# Side-chain changes in a minibinder against Galectin-12

The target is the galectin domain of Galectin-12: CSHALPQGLSPGQVIIVRGLVLQEPKHFTVSLRDQAAHAPVTLRASFADRTLAWISRWGQKKLISAPFLFYPQRFFEVLLLFQEGGLKLALNGQGLGATSMNQQALEQLRELRISGSVQLYCVHS

The starting binder has 72 residues: EDFSPKEKEFFERLLELSKKYGLEKEKDIIKLAKKLAKEMGLKFSDRDIKYHVDMVINAQKLEKTLRKWMGQ

Here is the predicted structure of the unmutated complex.
């Protein structure tokens, strides 16, 4: 699933993803991509090891130290808050962490893409 | 595989009304949800009502987190 960001992201903007985890989930990702189709930041949930992580454009993984609150056949809500120098994450209303990204790169983002073992309820931006 | 537009509208209206009336407790939001579903002609089971109420409660928590992050 793809959601357009025609003007990129500015400080104070919020993206909310609501969905349902499928019955036999393996993983899912929320990726922010620029016009060149590079994904400088990706949020990945892995059910096999119950980890949530930021993935950089080059595949570098930074684990998010937080409870893994995604369950088969349960609704979830992911919020991304764009701030100067990065993004903040909340899961089901709980703030969990952040990742750094320069503001120029964030302003060049054009697409949010969601893939994996979820059914989307909505994407607000 | 997306949820129907009417289900999305129901959630959005339930959240809006819950905030308007200051409802935070599950029992109060369930009561509102059953009334709204009837008004919209939706045939929701108790389980469907519970799922949407849980989503509303999560959305309210999200708004509190946002206010904290933005200094409000």
């Amino acid at each position: 699933c793809s959601h357009a960001l025609p003007q990129g992201l500015s400080p104070g903007q919020v993206i909310i993803v609501r969905g349902l985890v499928l019955q036999e989930p393996k993983h899912f990702t929320v990726s922010l991509r620029d016009q060149a189709a590079h994904a400088p930041v990706t949020l990945r949930a892995s059910f096999a090891d119950r980890t949530l992580a930021w993935i950089s454009r080059w595949g570098q993984k930074k684990l998010i130290s937080a409870p893994f609150l995604f369950y088969p056949q349960r609704f979830f809500e992911v919020l991304l808050l764009f701030q100067e120098g990065g993004l903040k994450l909340a899961l089901n209303g709980q703030g969990l962490g952040a990742t750094s990204m320069n503001q120029q790169a964030l302003e060049q983002l054009r697409e949010l893409r969601i893939s994996g073992s979820v059914q989307l309820y909505c994407v607000h931006s | 595989e997306d949820f129907s537009p009417k289900e999305k509208e129901f959630f959005e209206r339930l959240l809006e009304l819950s905030k308007k009336y200051g409802l935070e407790k599950e029992k109060d939001i369930i009561k509102l949800a059953k009334k709204l579903a009837k008004e919209m002609g939706l045939k929701f089971s108790d389980r469907d009502i519970k799922y949407h109420v849980d989503m509303v409660i999560n959305a309210q928590k999200l708004e509190k987190t946002l206010r904290k992050w933005m200094g409000q």

The site lies mostly on the target's strands. The binder's opening loop and helix 1 meet target L20, Q119 and Y121, while helix 3 runs from target F75, past E77 and the loop residue G93, to a largely nonpolar patch around L79, L81 and A90. Every structure and outcome here is a computed prediction, not a laboratory measurement.

## K61N/W69M

Q: What does K61N/W69M, in helix 3, do to the starting design?

A: It is predicted to be harmless but brings no gain, so the start remains the running best. N61 loses the contact with target G93. M69 keeps most of the tryptophan's packing, including target L79, L81 and A90, which suggests that a flexible nonpolar chain can stand in here.

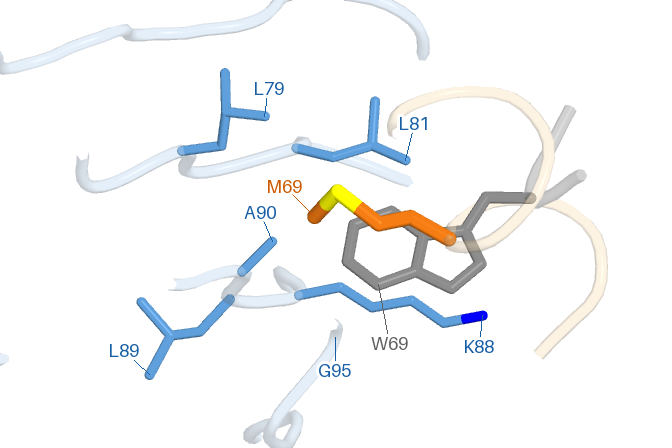
W69M, with the old side chain gray, the new one orange, and target residues including L79, L81 and K88 blue. Only one of the repeated predictions is pictured each time, with dashes for its possible hydrogen bonds; the description keeps to bonds found in a majority of the models.

## E1S/L62G

Q: How does E1S/L62G fare?

A: By the model, this design is far more likely to bind, and it becomes the running best. At the binder's tip, S1 keeps a backbone hydrogen bond to target Q119. In helix 3, L62 rested against target I16, E77, L79 and G93, whereas glycine hardly reaches the surface. Less bulk may let the helix settle, though this pair alone cannot separate the two mutations.

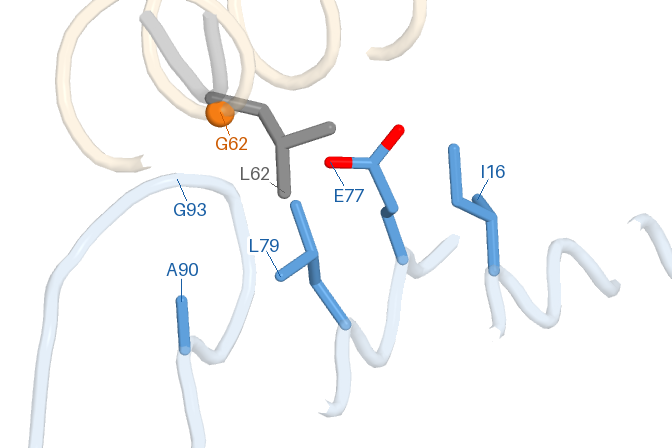
L62G beside target I16, E77, L79 and G93.

## D2N

Q: What about D2N, in the opening loop?

A: It is predicted to be slightly helpful and is carried forward. Aspartate only grazed target Q119, while asparagine lies against it. Removing the charge may ease that approach.

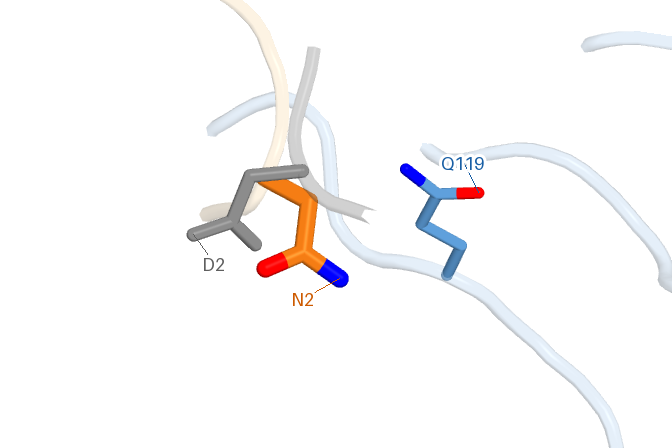
D2N beside target Q119.

## K61Q/W69L

Q: What follows from K61Q/W69L?

A: Binding becomes far less likely, by the model, and the running best stands. Q61 still touches target G93. W69 covered target L81, K88, L89, A90 and G95, but leucine only skims this patch. That lost packing is the likelier cause, although both positions change.

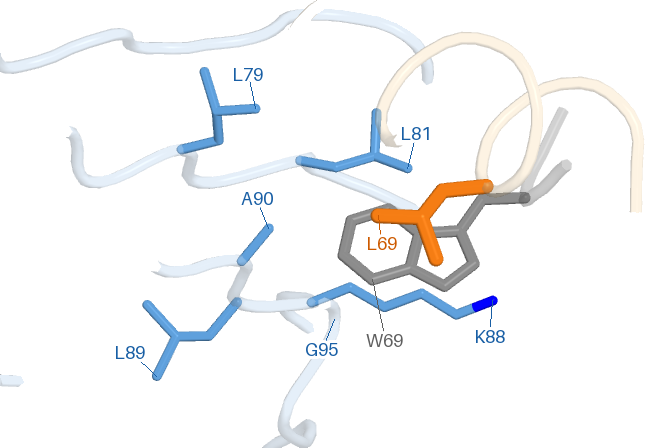
W69L with target L81, K88, A90 and G95.

## A59S

Q: Does A59S, midway along helix 3, make a difference?

A: The prediction is essentially unchanged, so A59 stays. Alanine had little contact with target R18 and E77, and serine adds a hydrogen bond to R18. Losses elsewhere, including the bond from binder N58 to target N92, may offset it.

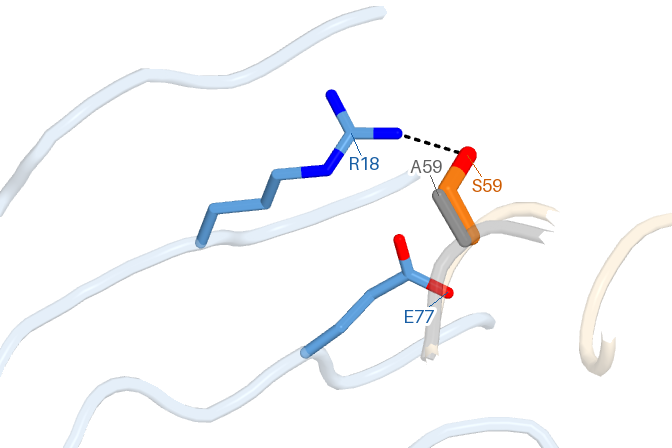
A59S near target R18 and E77.

## F3Y/H52F/A59N

Q: How does F3Y/H52F/A59N compare with the running best?

A: It is predicted to be very harmful and is dropped. In the opening loop, Y3 gains hydrogen bonds to the target backbone but gives up phenylalanine's packing against target L20, F75 and Q119. In helix 3, F52 loses histidine's contact with target F75, while N59 bonds to target E77. The polar gains may not repay the lost packing, but no single mutation can be blamed.

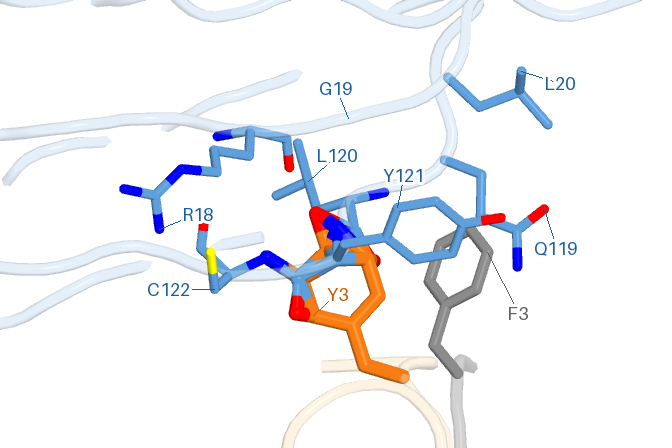
F3Y among target R18, L20, L120, Y121 and C122.

## W69T

Q: What happens with W69T alone?

A: The model makes this design far less likely to bind, so W69 stays. Threonine reaches target L81 and K88 but loses L89, A90 and G95. It is probably too short to cover the patch, and its branched shape is generally less suited to a helix.

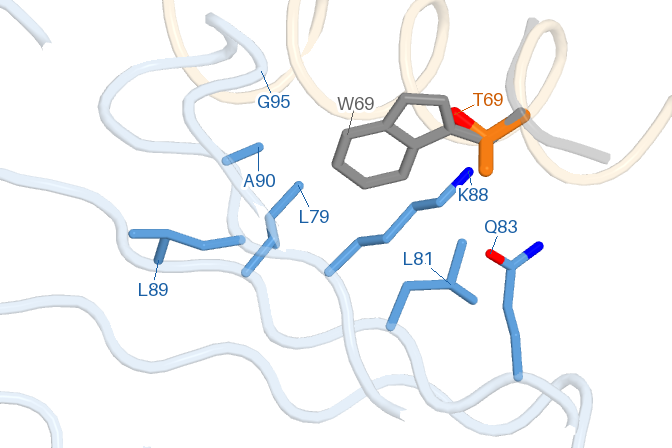
W69T with target L81, K88, L89 and A90.

## G62L

Q: What does G62L, a return to the starting residue, do?

A: It is predicted to be very harmful, and G62 is kept. Leucine regains contact with target I16, E77 and L79, but binder F3 parts from target L20 and binder F11 from target Y121. Bulk here may shift the binder at the expense of distant contacts. This single change points to L62G as a major source of the earlier gain.

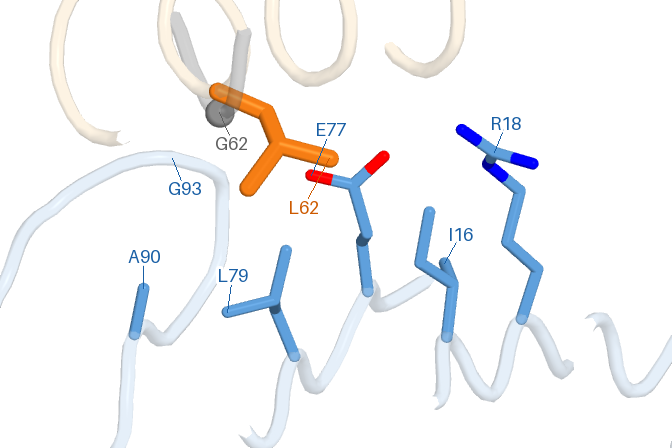
G62L facing target I16, E77 and L79.

## M55L

Q: And M55L, in helix 3?

A: This mutation is predicted to be helpful and joins the running best. Leucine keeps methionine's contacts with target R18 and F75 and loses the one with Y121. The contacts do not explain the gain, though a less flexible side chain may cost less to hold in place.

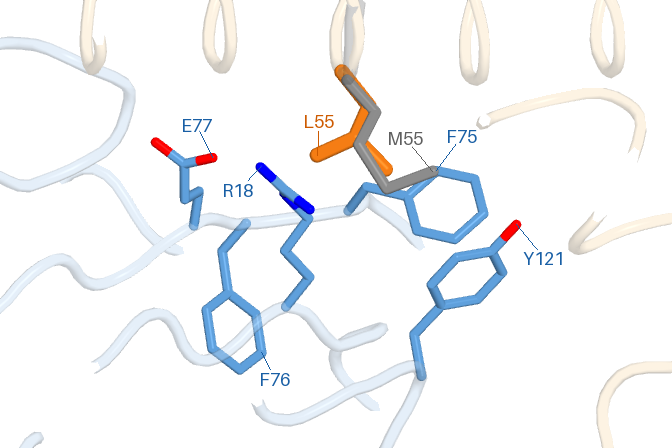
M55L beside target R18, F75 and Y121.

## Y51N/W69M/M70R

Q: What comes of Y51N/W69M/M70R, all in helix 3?

A: The design is slightly more likely to bind, by the model, and all three mutations are carried forward. N51 stays against target F75 and trades tyrosine's contact with target R74 for a hydrogen bond to the Q73 backbone. M69 covers less than tryptophan, but holds target L81 and K88 and bonds through its backbone to target Q83. R70 keeps the contact with target L81 and adds a bond to the backbone of target G12. Together, these bonds may compensate for the reduced packing.

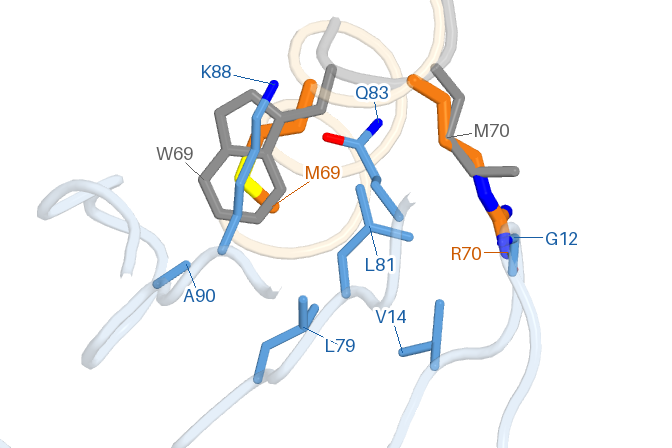
W69M and M70R with target G12, L81, Q83 and K88.

## R47N/H52F

Q: Where does R47N/H52F, early in helix 3, leave the design?

A: The pair is predicted to be harmful and is not kept. R47 formed a hydrogen bond with target Q73, which the shorter asparagine lacks. F52 touches target F75 much as histidine did. The missing bond is a plausible cause, but an effect of H52F cannot be excluded.

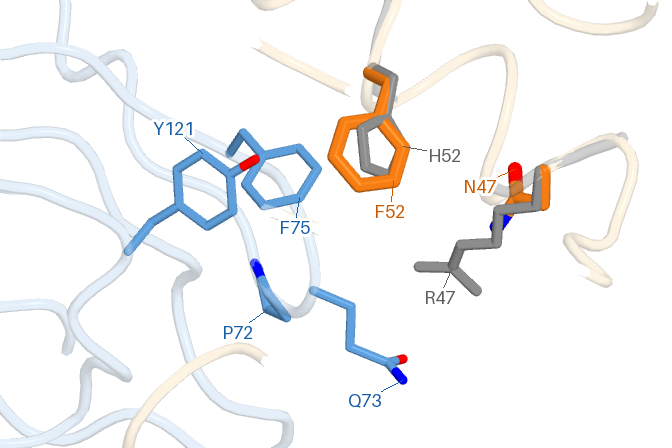
R47N and H52F near target Q73 and F75.

## M69L

Q: What is the effect of M69L?

A: It is predicted to be harmless, with no clear benefit, so M69 stays. Leucine keeps target L81 and K88 but loses the backbone bond to Q83, while binder D54 gains a salt bridge with target R74. Leucine fared much worse in K61Q/W69L, so its effect seems to depend on the surrounding sequence, perhaps including binder R70.

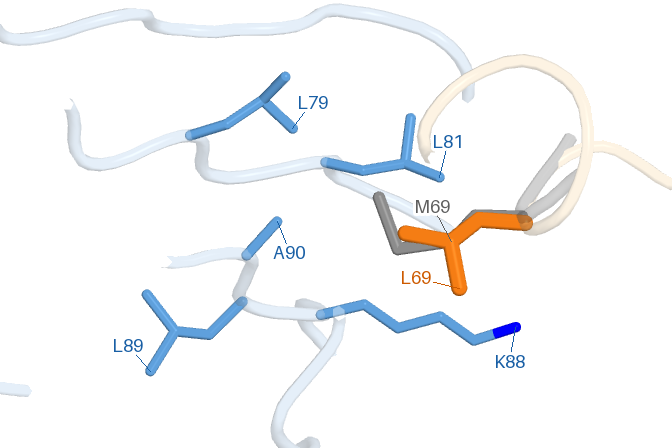
M69L beside target L81, K88 and A90.

## G62I

Q: How does the design respond to G62I?

A: By the model it is less likely to bind, and glycine remains. Isoleucine presses on target L79, which glycine only brushed, but binder K61 loses target G93 and binder M69 loses its bond to target Q83. As with leucine, added bulk may push the binder out of position.

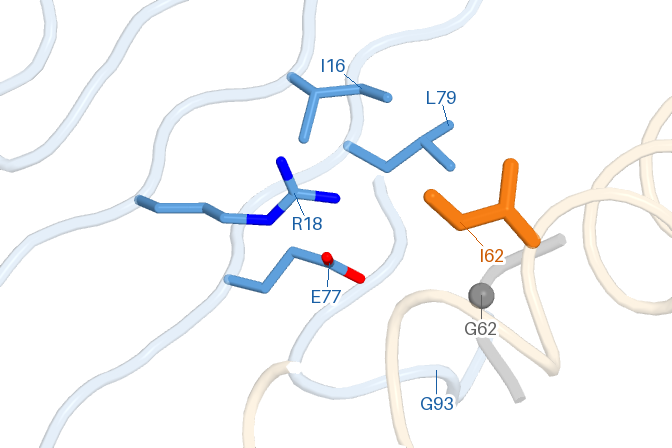
G62I facing target E77, L79 and G93.

## R47Q/L55Q/K68E

Q: What does R47Q/L55Q/K68E bring?

A: This helix 3 combination is predicted to be very harmful, leaving the running best unchanged. Q47 loses the bond to target Q73. Q55 still meets target F75 and bonds to the F76 backbone, but loses R18. Position 68 makes no lasting contact before or after. The loss of arginine and a polar group in leucine's place may both matter, but their effects are not separated.

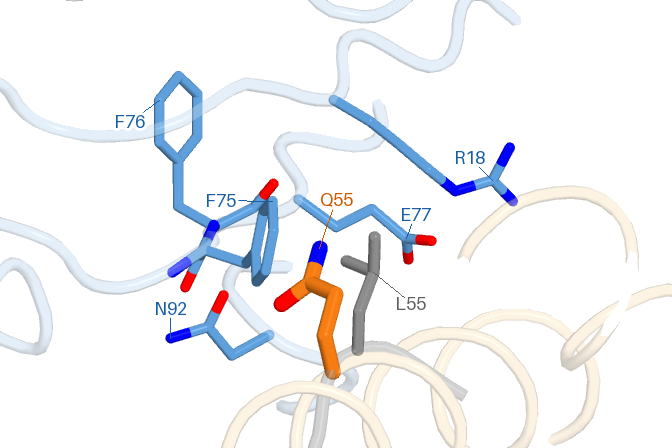
L55Q with target R18, F75 and F76.

## What this target wants

The best design overall carries E1S/D2N/Y51N/M55L/L62G/W69M/M70R. By the model, it is far more likely to bind than the start, and its interface is predicted with confidence.

Its sequence is: SNFSPKEKEFFERLLELSKKYGLEKEKDIIKLAKKLAKEMGLKFSDRDIKNHVDLVINAQKGEKTLRKMRGQ

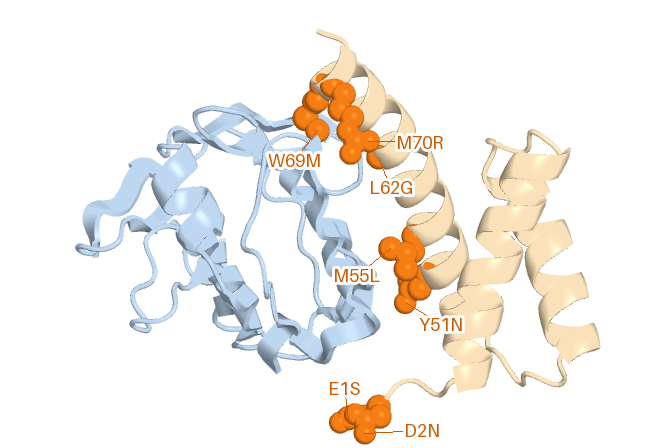
The whole final complex, with the target pale blue, the binder pale orange and side chains that differ from the start as orange spheres.

The predictions favor a binder that spans the site with nonpolar contacts. Aromatic F3 and F11 sit around target Y121, though neither is varied alone. Leucine is preferred to methionine at binder position 55, against target R18 and F75, and binder L66 and M69 cover the patch around target L81. Binder R47, N51, T65 and R70 supply hydrogen bonds, and both designs that replace R47 fare worse, each alongside other mutations.

The clearest predicted preference is for glycine at binder position 62, where bulky leucine and isoleucine are best avoided. Position 69 favors a sizeable nonpolar side chain: tryptophan or methionine serves, leucine depends on context, and threonine fares poorly. Above all, the predictions favor preserving the fit of the whole interface over adding a local contact that costs packing elsewhere.